# Side-chain replacements in a minibinder against phosphatase NudJ

The target was phosphatase NudJ from Halomonas.

Target sequence: MSRWHPIVSVATVVERAGCYLMVEEDRGGPHTLFNQPAGHLEPGERIHDGALRELREETAWQVGITDYLGLYIYQAPDGKTFHSHGFHGMALAHLGNELDPAIRAVHWLSLDELETLEREDRMRSPLVMRRIRDAIAERFYPMDTIHER

Starting binder sequence: GLIRDGVPVDPEFLERFVAKIVEGFLKAVEKAKSIEDLREVVEFIELHFGGLKHFPELMKALSVSKEVRENPTPESVVNFLESLLEAAKKEN

Computed backbone of the complex, before any changes:
């Protein structure tokens, strides 16, 4: 039998002029859900490259990642365990590429708008606002905290 | 696509990003105690900039990174970092 392993994911808080880059996804439920640009790490992929790939695929933004936010461990209601690496970055260019079909829309949202979505239970997971609040608190680690071969 | 009103890229954000990264690595060079430390600094510089393929001046400046990494000195890494900052200014 295979060994147990978590789902490894990446998510990036991208900030510009007091607003945050967010994706709105159709996940098959009664309404769409909001998250940072995020996704699973692919085999053999460096974590930084995975974060940049998800940003391009889900938002069409070229982002410069500046800081590591940390490792967020979340046990979803369905029993899955996520090991999510959080990053903080700056939007550098809009690339204009087509987006992943699951992406309904891309938004730049204020903190007030994010807090409203949180109260309305529109966030993909509890990690969405946790990463935002950690970024606001400037709980940053240098990128060399992650040691990759 | 799905984005109608995306925020336009302002060239000064690239310069600010590059300046922040350069400042951090200049401090790392000051703390380096070995050639291996300096090589690691160059590797992290490559990590931060290697995916920015839409910035031709920056990619041109980055192109010498392998040569710097193979025989790093504090001076050559500092010069490399300064060239990246100058390249970011040229992207405007």
């Amino acid at each position: 039998m295979s060994r147990w392993h978590p789902i490894v994911s990446v998510a990036t808080v991208v900030e510009r002029a007091g607003c945050y880059l967010m994706v709105e996804e159709d996940r098959g439920g009664p309404h769409t859900l909001f998250n940072q640009p995020a996704g699973h790490l692919e085999p053999g992929e460096r974590i930084h490259d995975g974060a940049l790939r998800e940003l391009r695929e889900e938002t069409a933004w070229q982002v410069g990642i500046t800081d590591y936010l940390g490792l967020y461990i979340y046990q979803a209601p369905d029993g899955k365990t996520f090991h999510s690496h959080g990053f903080h970055g700056m939007a550098l260019a809009h690339l204009g590429n087509e987006l992943d079909p699951a992406i309904r829309a891309v938004h730049w949202l204020s903190l007030d708008e994010l807090e409203t979505l949180e109260r309305e239970d529109r966030m993909r997971s509890p990690l969405v606002m946790r990463r935002i609040r950690d970024a606001i608190a400037e709980r940053f680690y240098p990128m060399d905290t992650i040691h990759e071969r | 696509g799905l984005i109608r009103d995306g925020v336009p890229v302002d060239p000064e954000f690239l310069e600010r990003f590059v300046a922040k990264i350069v400042e951090g690595f200049l401090k790392a060079v000051e703390k380096a105690k070995s050639i291996e430390d300096l090589r690691e600094v160059v590797e992290f510089i490559e990590l931060h900039f290697g995916g920015l393929k839409h910035f031709p001046e920056l990619m041109k400046a980055l192109s010498v990174s392998k040569e710097v990494r193979e025989n790093p000195t504090p001076e050559s890494v500092v010069n490399f970092l300064e060239s990246l900052l100058e390249a970011a200014k040229k992207e405007n």

None of these binders was made or assayed, so every structure and every effect on binding is a prediction.

The first step was L52V, and its predicted effect was to weaken binding relative to the baseline, meaning the best design so far and here the starting sequence. Valine kept this binder loop position hydrophobic but shortened its reach. Neither version could be placed reliably on the target, so no contact accounted for the difference. Leu52 stayed.

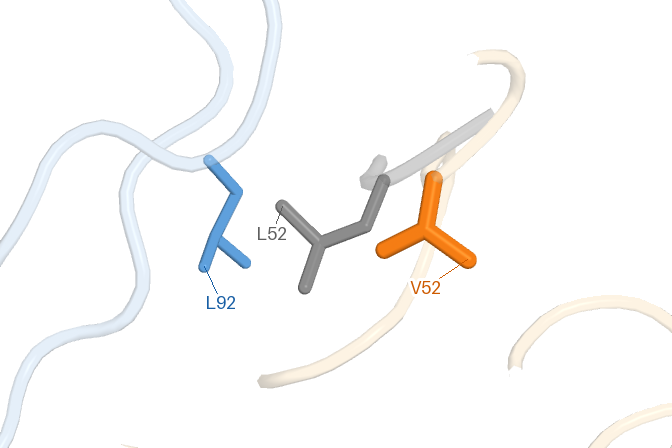
L52V near target Leu92, with the old side chain in gray, the new one in orange and the target in blue. Only one of the repeated predictions is pictured each time, with dashes for its possible hydrogen bonds; the text follows the consensus of the predictions, so the two can differ.

Relative to the baseline, V7K was predicted to disfavor complex formation. The replacement put a long, positively charged side chain in place of a small hydrophobic one in a binder loop. The binding geometry was uncertain both before and after, which left the cause open, and Val7 was retained.

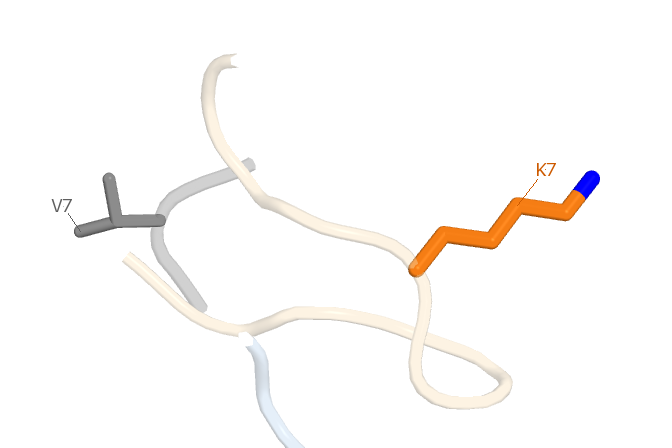
V7K in the binder, with no target residue close enough to be drawn.

F17T likely made a poorer binder than the baseline, according to the prediction. It exchanged a large aromatic ring in the binder's first helix for a small polar side chain whose branching generally suits helices poorly. Neither model gave trustworthy contacts to show whether that mattered. The replacement was dropped.

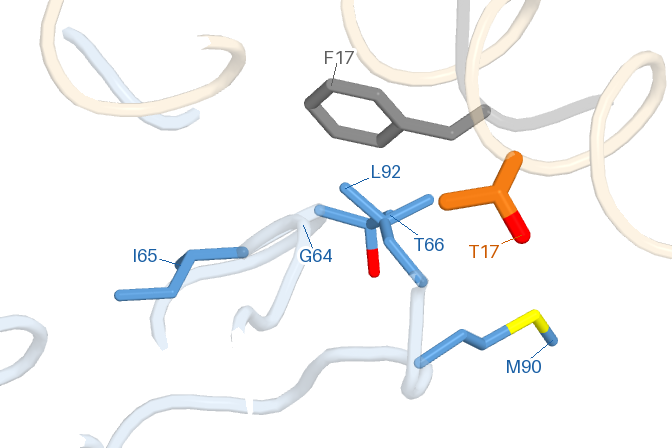
F17T with target Gly64, Ile65, Thr66, Met90 and Leu92.

Computed binding strength for the K20N variant was lower than for the baseline. Asparagine removed a positive charge from the first helix and shortened the side chain. Since neither design had a well-defined position on the target, the loss could not be traced to an interaction. Lys20 remained.

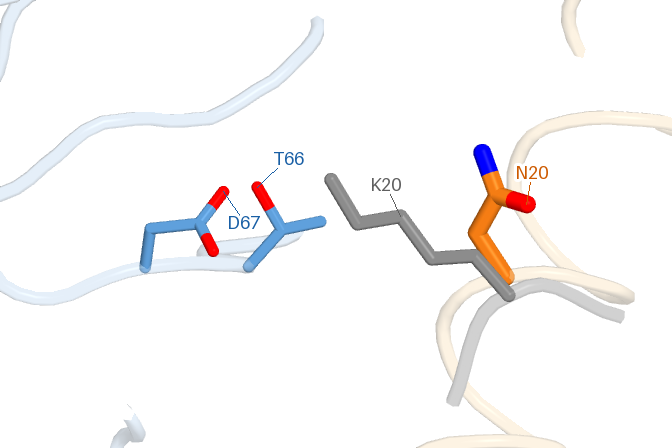
K20N with target Thr66 and Asp67.

The modelled effect of F55I was to weaken binding. This binder loop position stayed hydrophobic but traded a flat ring for a smaller, branched side chain. The placement of both designs was too doubtful to explain the result, and Phe55 was kept.

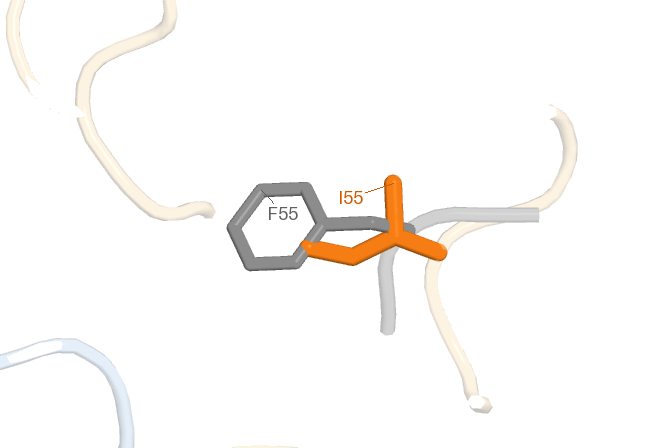
F55I in the binder, without any target residue near enough to show.

Compared with the baseline, F13E was expected to disfavor association with the target. Glutamate introduced a negative charge where the first helix had carried an aromatic ring. Such a group is generally costly to bury, but there was no dependable model of either complex to confirm burial. Phe13 stayed in place.

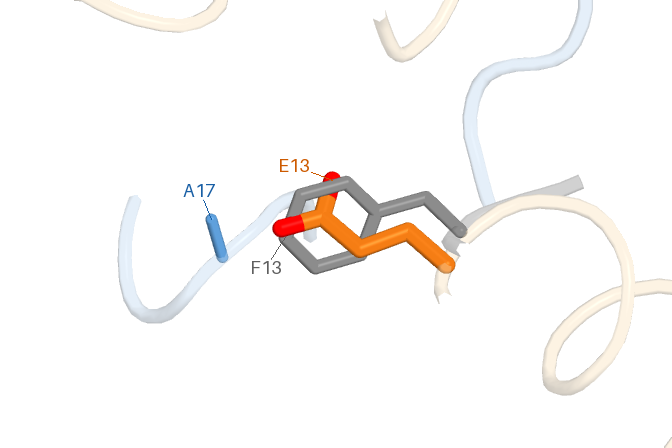
F13E with target Ala17.

K20L gave what was predicted to be a poorer binder than the baseline. Again, neither design docked convincingly. Leucine favors helices much more than asparagine does, yet both lost to lysine, which suggested that the charge or reach of binder Lys20 mattered more than helix preference. The starting sequence remained the baseline.

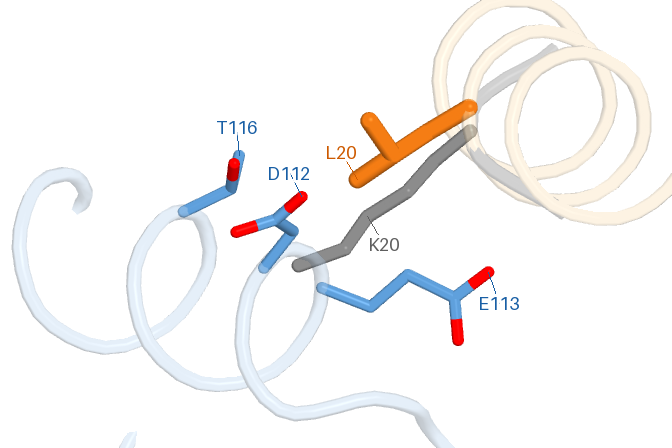
K20L with target Asp112, Glu113 and Thr116, the earlier binder overlaid on the variant's pose.

Predicted binding for the L52R variant was weaker than for the baseline. With both complexes poorly defined, contacts offered no explanation. A smaller hydrophobic residue and a larger charged one had now both fallen short at this loop position, consistent with a preference for leucine's size and nonpolar character. Leu52 was retained.

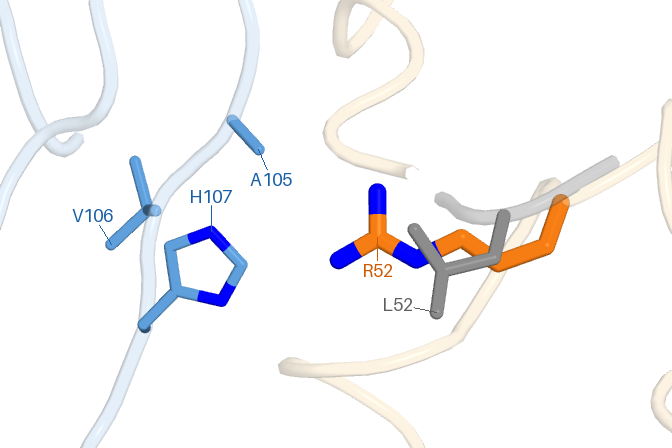
L52R with target Ala105, Val106 and His107, the earlier binder overlaid on the variant's pose.

What F25R did to predicted binding was strengthen it greatly. The phenylalanine version had no reliable placement, whereas the variant took up a defined position in which Arg25, on the binder's first helix, lay against target Asp144 and formed a salt bridge with it. A phenyl ring cannot balance a carboxylate's charge, while arginine offers both a positive charge and hydrogen-bond donors. That pairing plausibly helped anchor the binder. F25R was carried forward as the new baseline.

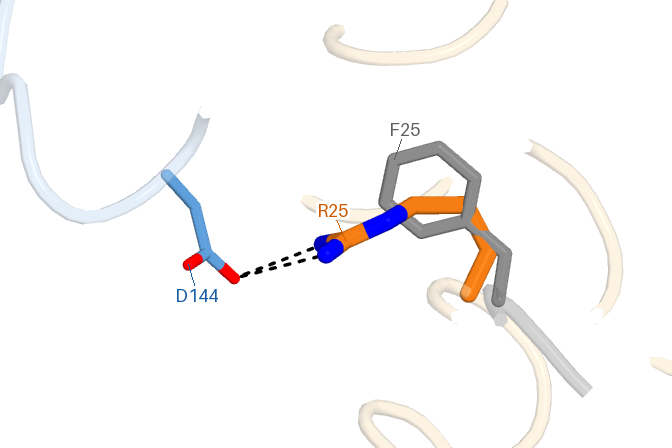
F25R with target Asp144.

Relative to this new baseline, G1M seemed in the modelling to disfavor complex formation. Gly1, at the start of the binder's N-terminal loop, had made no consistent contact with the target. Methionine rested against target Arg16 and Trp61, and binder Asp10 gained a salt bridge with target Arg16. These added interactions did not explain the decline, a reminder that more contact need not mean a better design. Gly1 was kept.

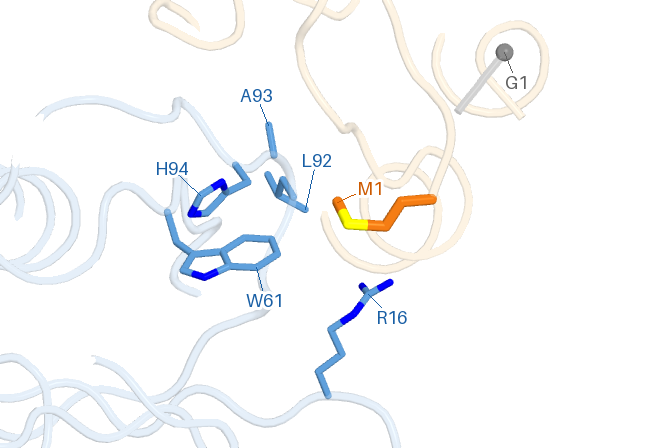
G1M with target Arg16, Trp61, Leu92, Ala93 and His94.

V7L produced a design expected to bind far more poorly than the baseline. Binder Val7 had sat against target Leu95, but leucine only grazed target Ala93 and His94. Binder Pro8 lost its packing and its backbone hydrogen bond with target His94, and binder Asp10 lost its backbone hydrogen bond with target Leu92. New contacts from binder Val9 to target Trp61 and from binder Phe13 to target Met90 did not compensate. Valine's compact, beta-branched shape favors an extended backbone and probably helped align the loop with the target strand, a reading that also fitted the earlier result with lysine. Val7 stayed.

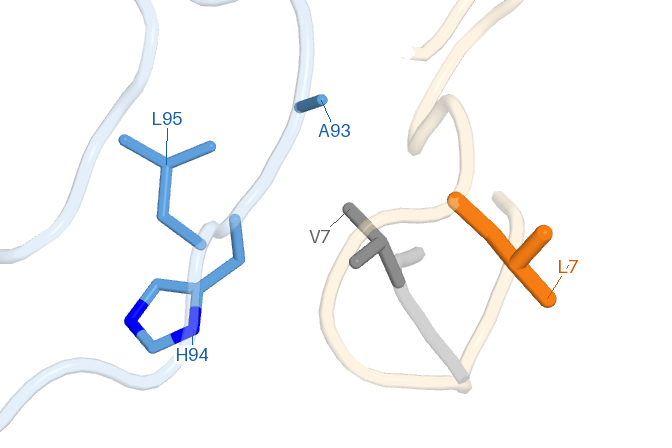
V7L with target Ala93, His94 and Leu95.

Modelled binding strength for the F17L variant was far below that of the baseline. Binder Phe17 had covered target Gly64, Thr66 and Leu92, and with leucine the binder no longer had a credible position. Because glycine lacks a side chain, it can leave a flat hollow on a strand surface. An aromatic ring probably filled that space better than leucine or the earlier threonine could. The replacement was discarded.

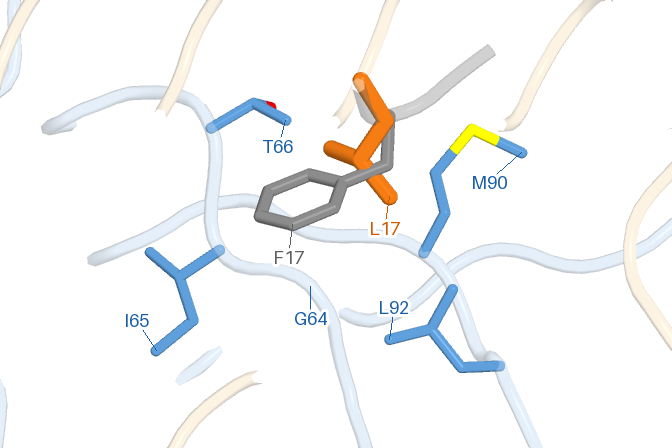
F17L with target Gly64, Ile65, Thr66, Met90 and Leu92.

The computed effect of R25K was to weaken binding. Lysine preserved the salt bridge with target Asp144 but lacked the packing that arginine had made against the same residue. Positive charge therefore appeared to be only part of the requirement, with arginine's broad, flat guanidinium group probably providing a closer fit. Arg25 was retained.

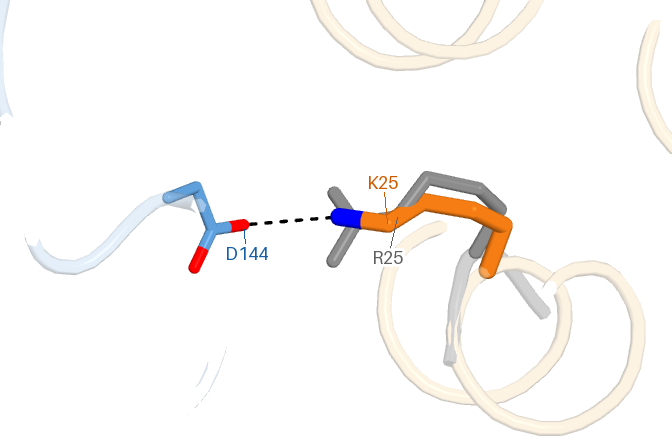
R25K with target Asp144.

Against the baseline, D10I was predicted to favor complex formation. Asp10, in the binder's N-terminal loop, had touched target Leu92 and shared a backbone hydrogen bond with it. Isoleucine kept both interactions and extended the packing to target Trp61 and Ala91, while binder Phe13 gained contact with target Met90. A hydrophobic side chain presumably suited this nonpolar patch better than a carboxylate did. D10I joined F25R in the baseline.

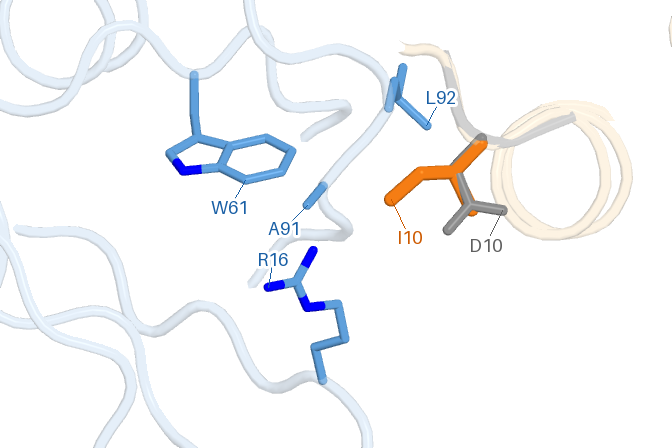
D10I with target Arg16, Trp61, Ala91 and Leu92.

F17H came out of the prediction as likely a much poorer binder than the updated baseline. Histidine still met target Gly64, Thr66 and Leu92, but it lost the contact that phenylalanine made with target Ile65, and binder Val7 came away from target Leu95. A ring alone was apparently insufficient, perhaps because imidazole is smaller and more polar than phenyl. Phe17 remained.

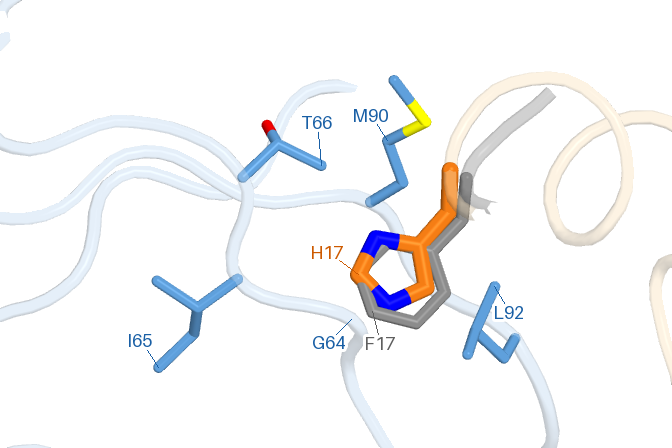
F17H with target Gly64, Ile65, Thr66, Met90 and Leu92.

Expected binding strength for the L47K variant was about level with the baseline. Both side chains, projecting from the binder's second helix, lay against target His48, although in the variant binder Phe13 lost its contact with target Met90. The hydrocarbon portion of lysine may have stood in for leucine. With no clear advantage, the replacement was not carried forward.

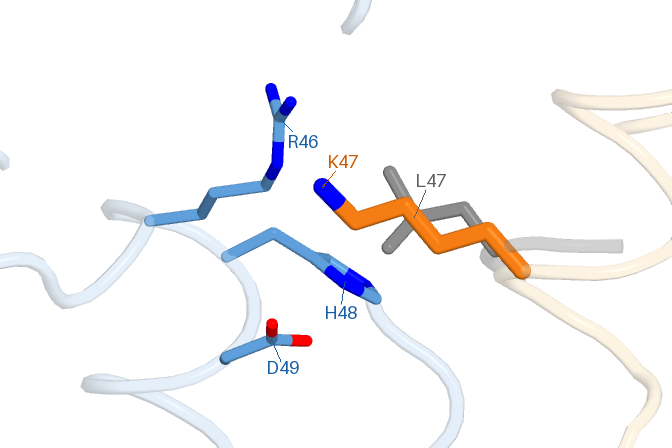
L47K with target Arg46, His48 and Asp49.

The predicted effect of F17S was to weaken binding sharply. Phenylalanine had spanned target Gly64, Ile65, Thr66 and Leu92, whereas the serine variant could not be positioned with any certainty. Small, polar serine presumably left that surface uncovered, in line with the losses for threonine, leucine and histidine. The baseline was unchanged.

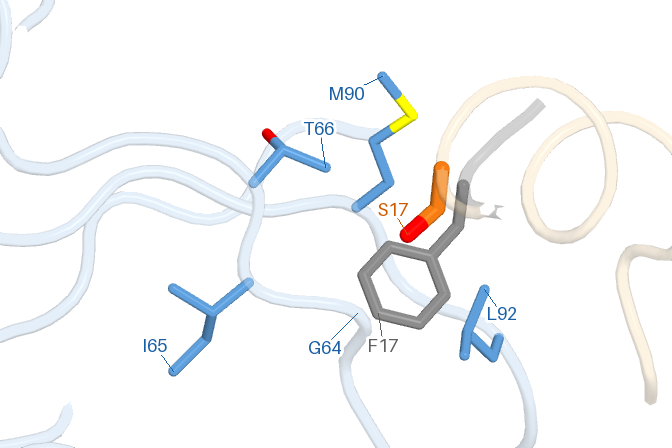
F17S with target Gly64, Ile65, Thr66, Met90 and Leu92.

The best design overall was the starting binder with F25R and D10I. It ranked far above the start in predicted binding, and its interface was modelled with confidence.

Final binder sequence: GLIRDGVPVIPEFLERFVAKIVEGRLKAVEKAKSIEDLREVVEFIELHFGGLKHFPELMKALSVSKEVRENPTPESVVNFLESLLEAAKKEN

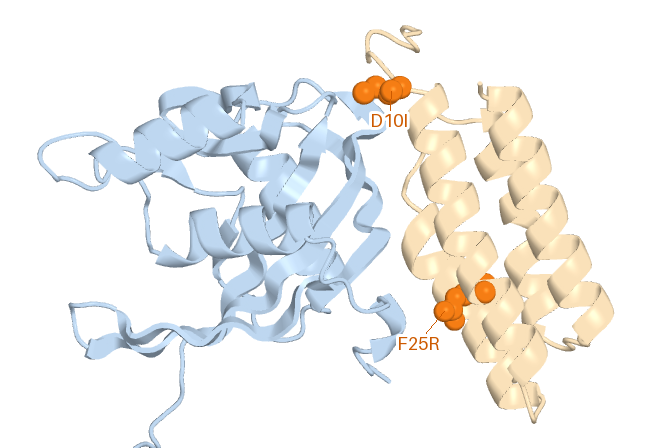
The whole final complex, with the target in pale blue, the binder in pale orange and the side chains introduced by F25R and D10I as orange spheres.

Taken together, the predictions favored a binder that covered the target's strand surface around Leu92 with hydrophobic side chains and met target Asp144 with a positive charge. Binder position 17 called for phenylalanine, which beat every alternative tried. Position 25 did best with arginine, ahead of both lysine and phenylalanine. In the N-terminal loop, the preferred residues were the beta-branched Val7 and Ile10, accompanied by backbone hydrogen bonds from binder Pro8 and Ile10 to target His94 and Leu92, respectively.

The final model also suggested why several starting residues were worth keeping, although their replacements had been compared only while the placement was uncertain. Binder Phe13 lay against target Arg16 and Met90, binder Leu52 against target Gln62 and Leu92, and binder Phe55 against target Leu92, so bulky nonpolar groups seemed appropriate at all three. Binder Lys20 touched target Thr66 and formed a salt bridge with target Asp67, consistent with a need for positive charge. Binder Glu43 paired with target Arg149, and binder Phe44 contacted target Met143 and Asp144, but neither position was varied. Position 47 tolerated either leucine or lysine.

The predictions argued against smaller or more polar residues at binder position 17, neutral ones at 20, the charges tried at 7, 13 and 52, smaller hydrophobic residues at 52 and 55, and methionine at 1. They also favored protecting the loop's backbone pairing with the target, which was lost with a replacement as conservative as V7L.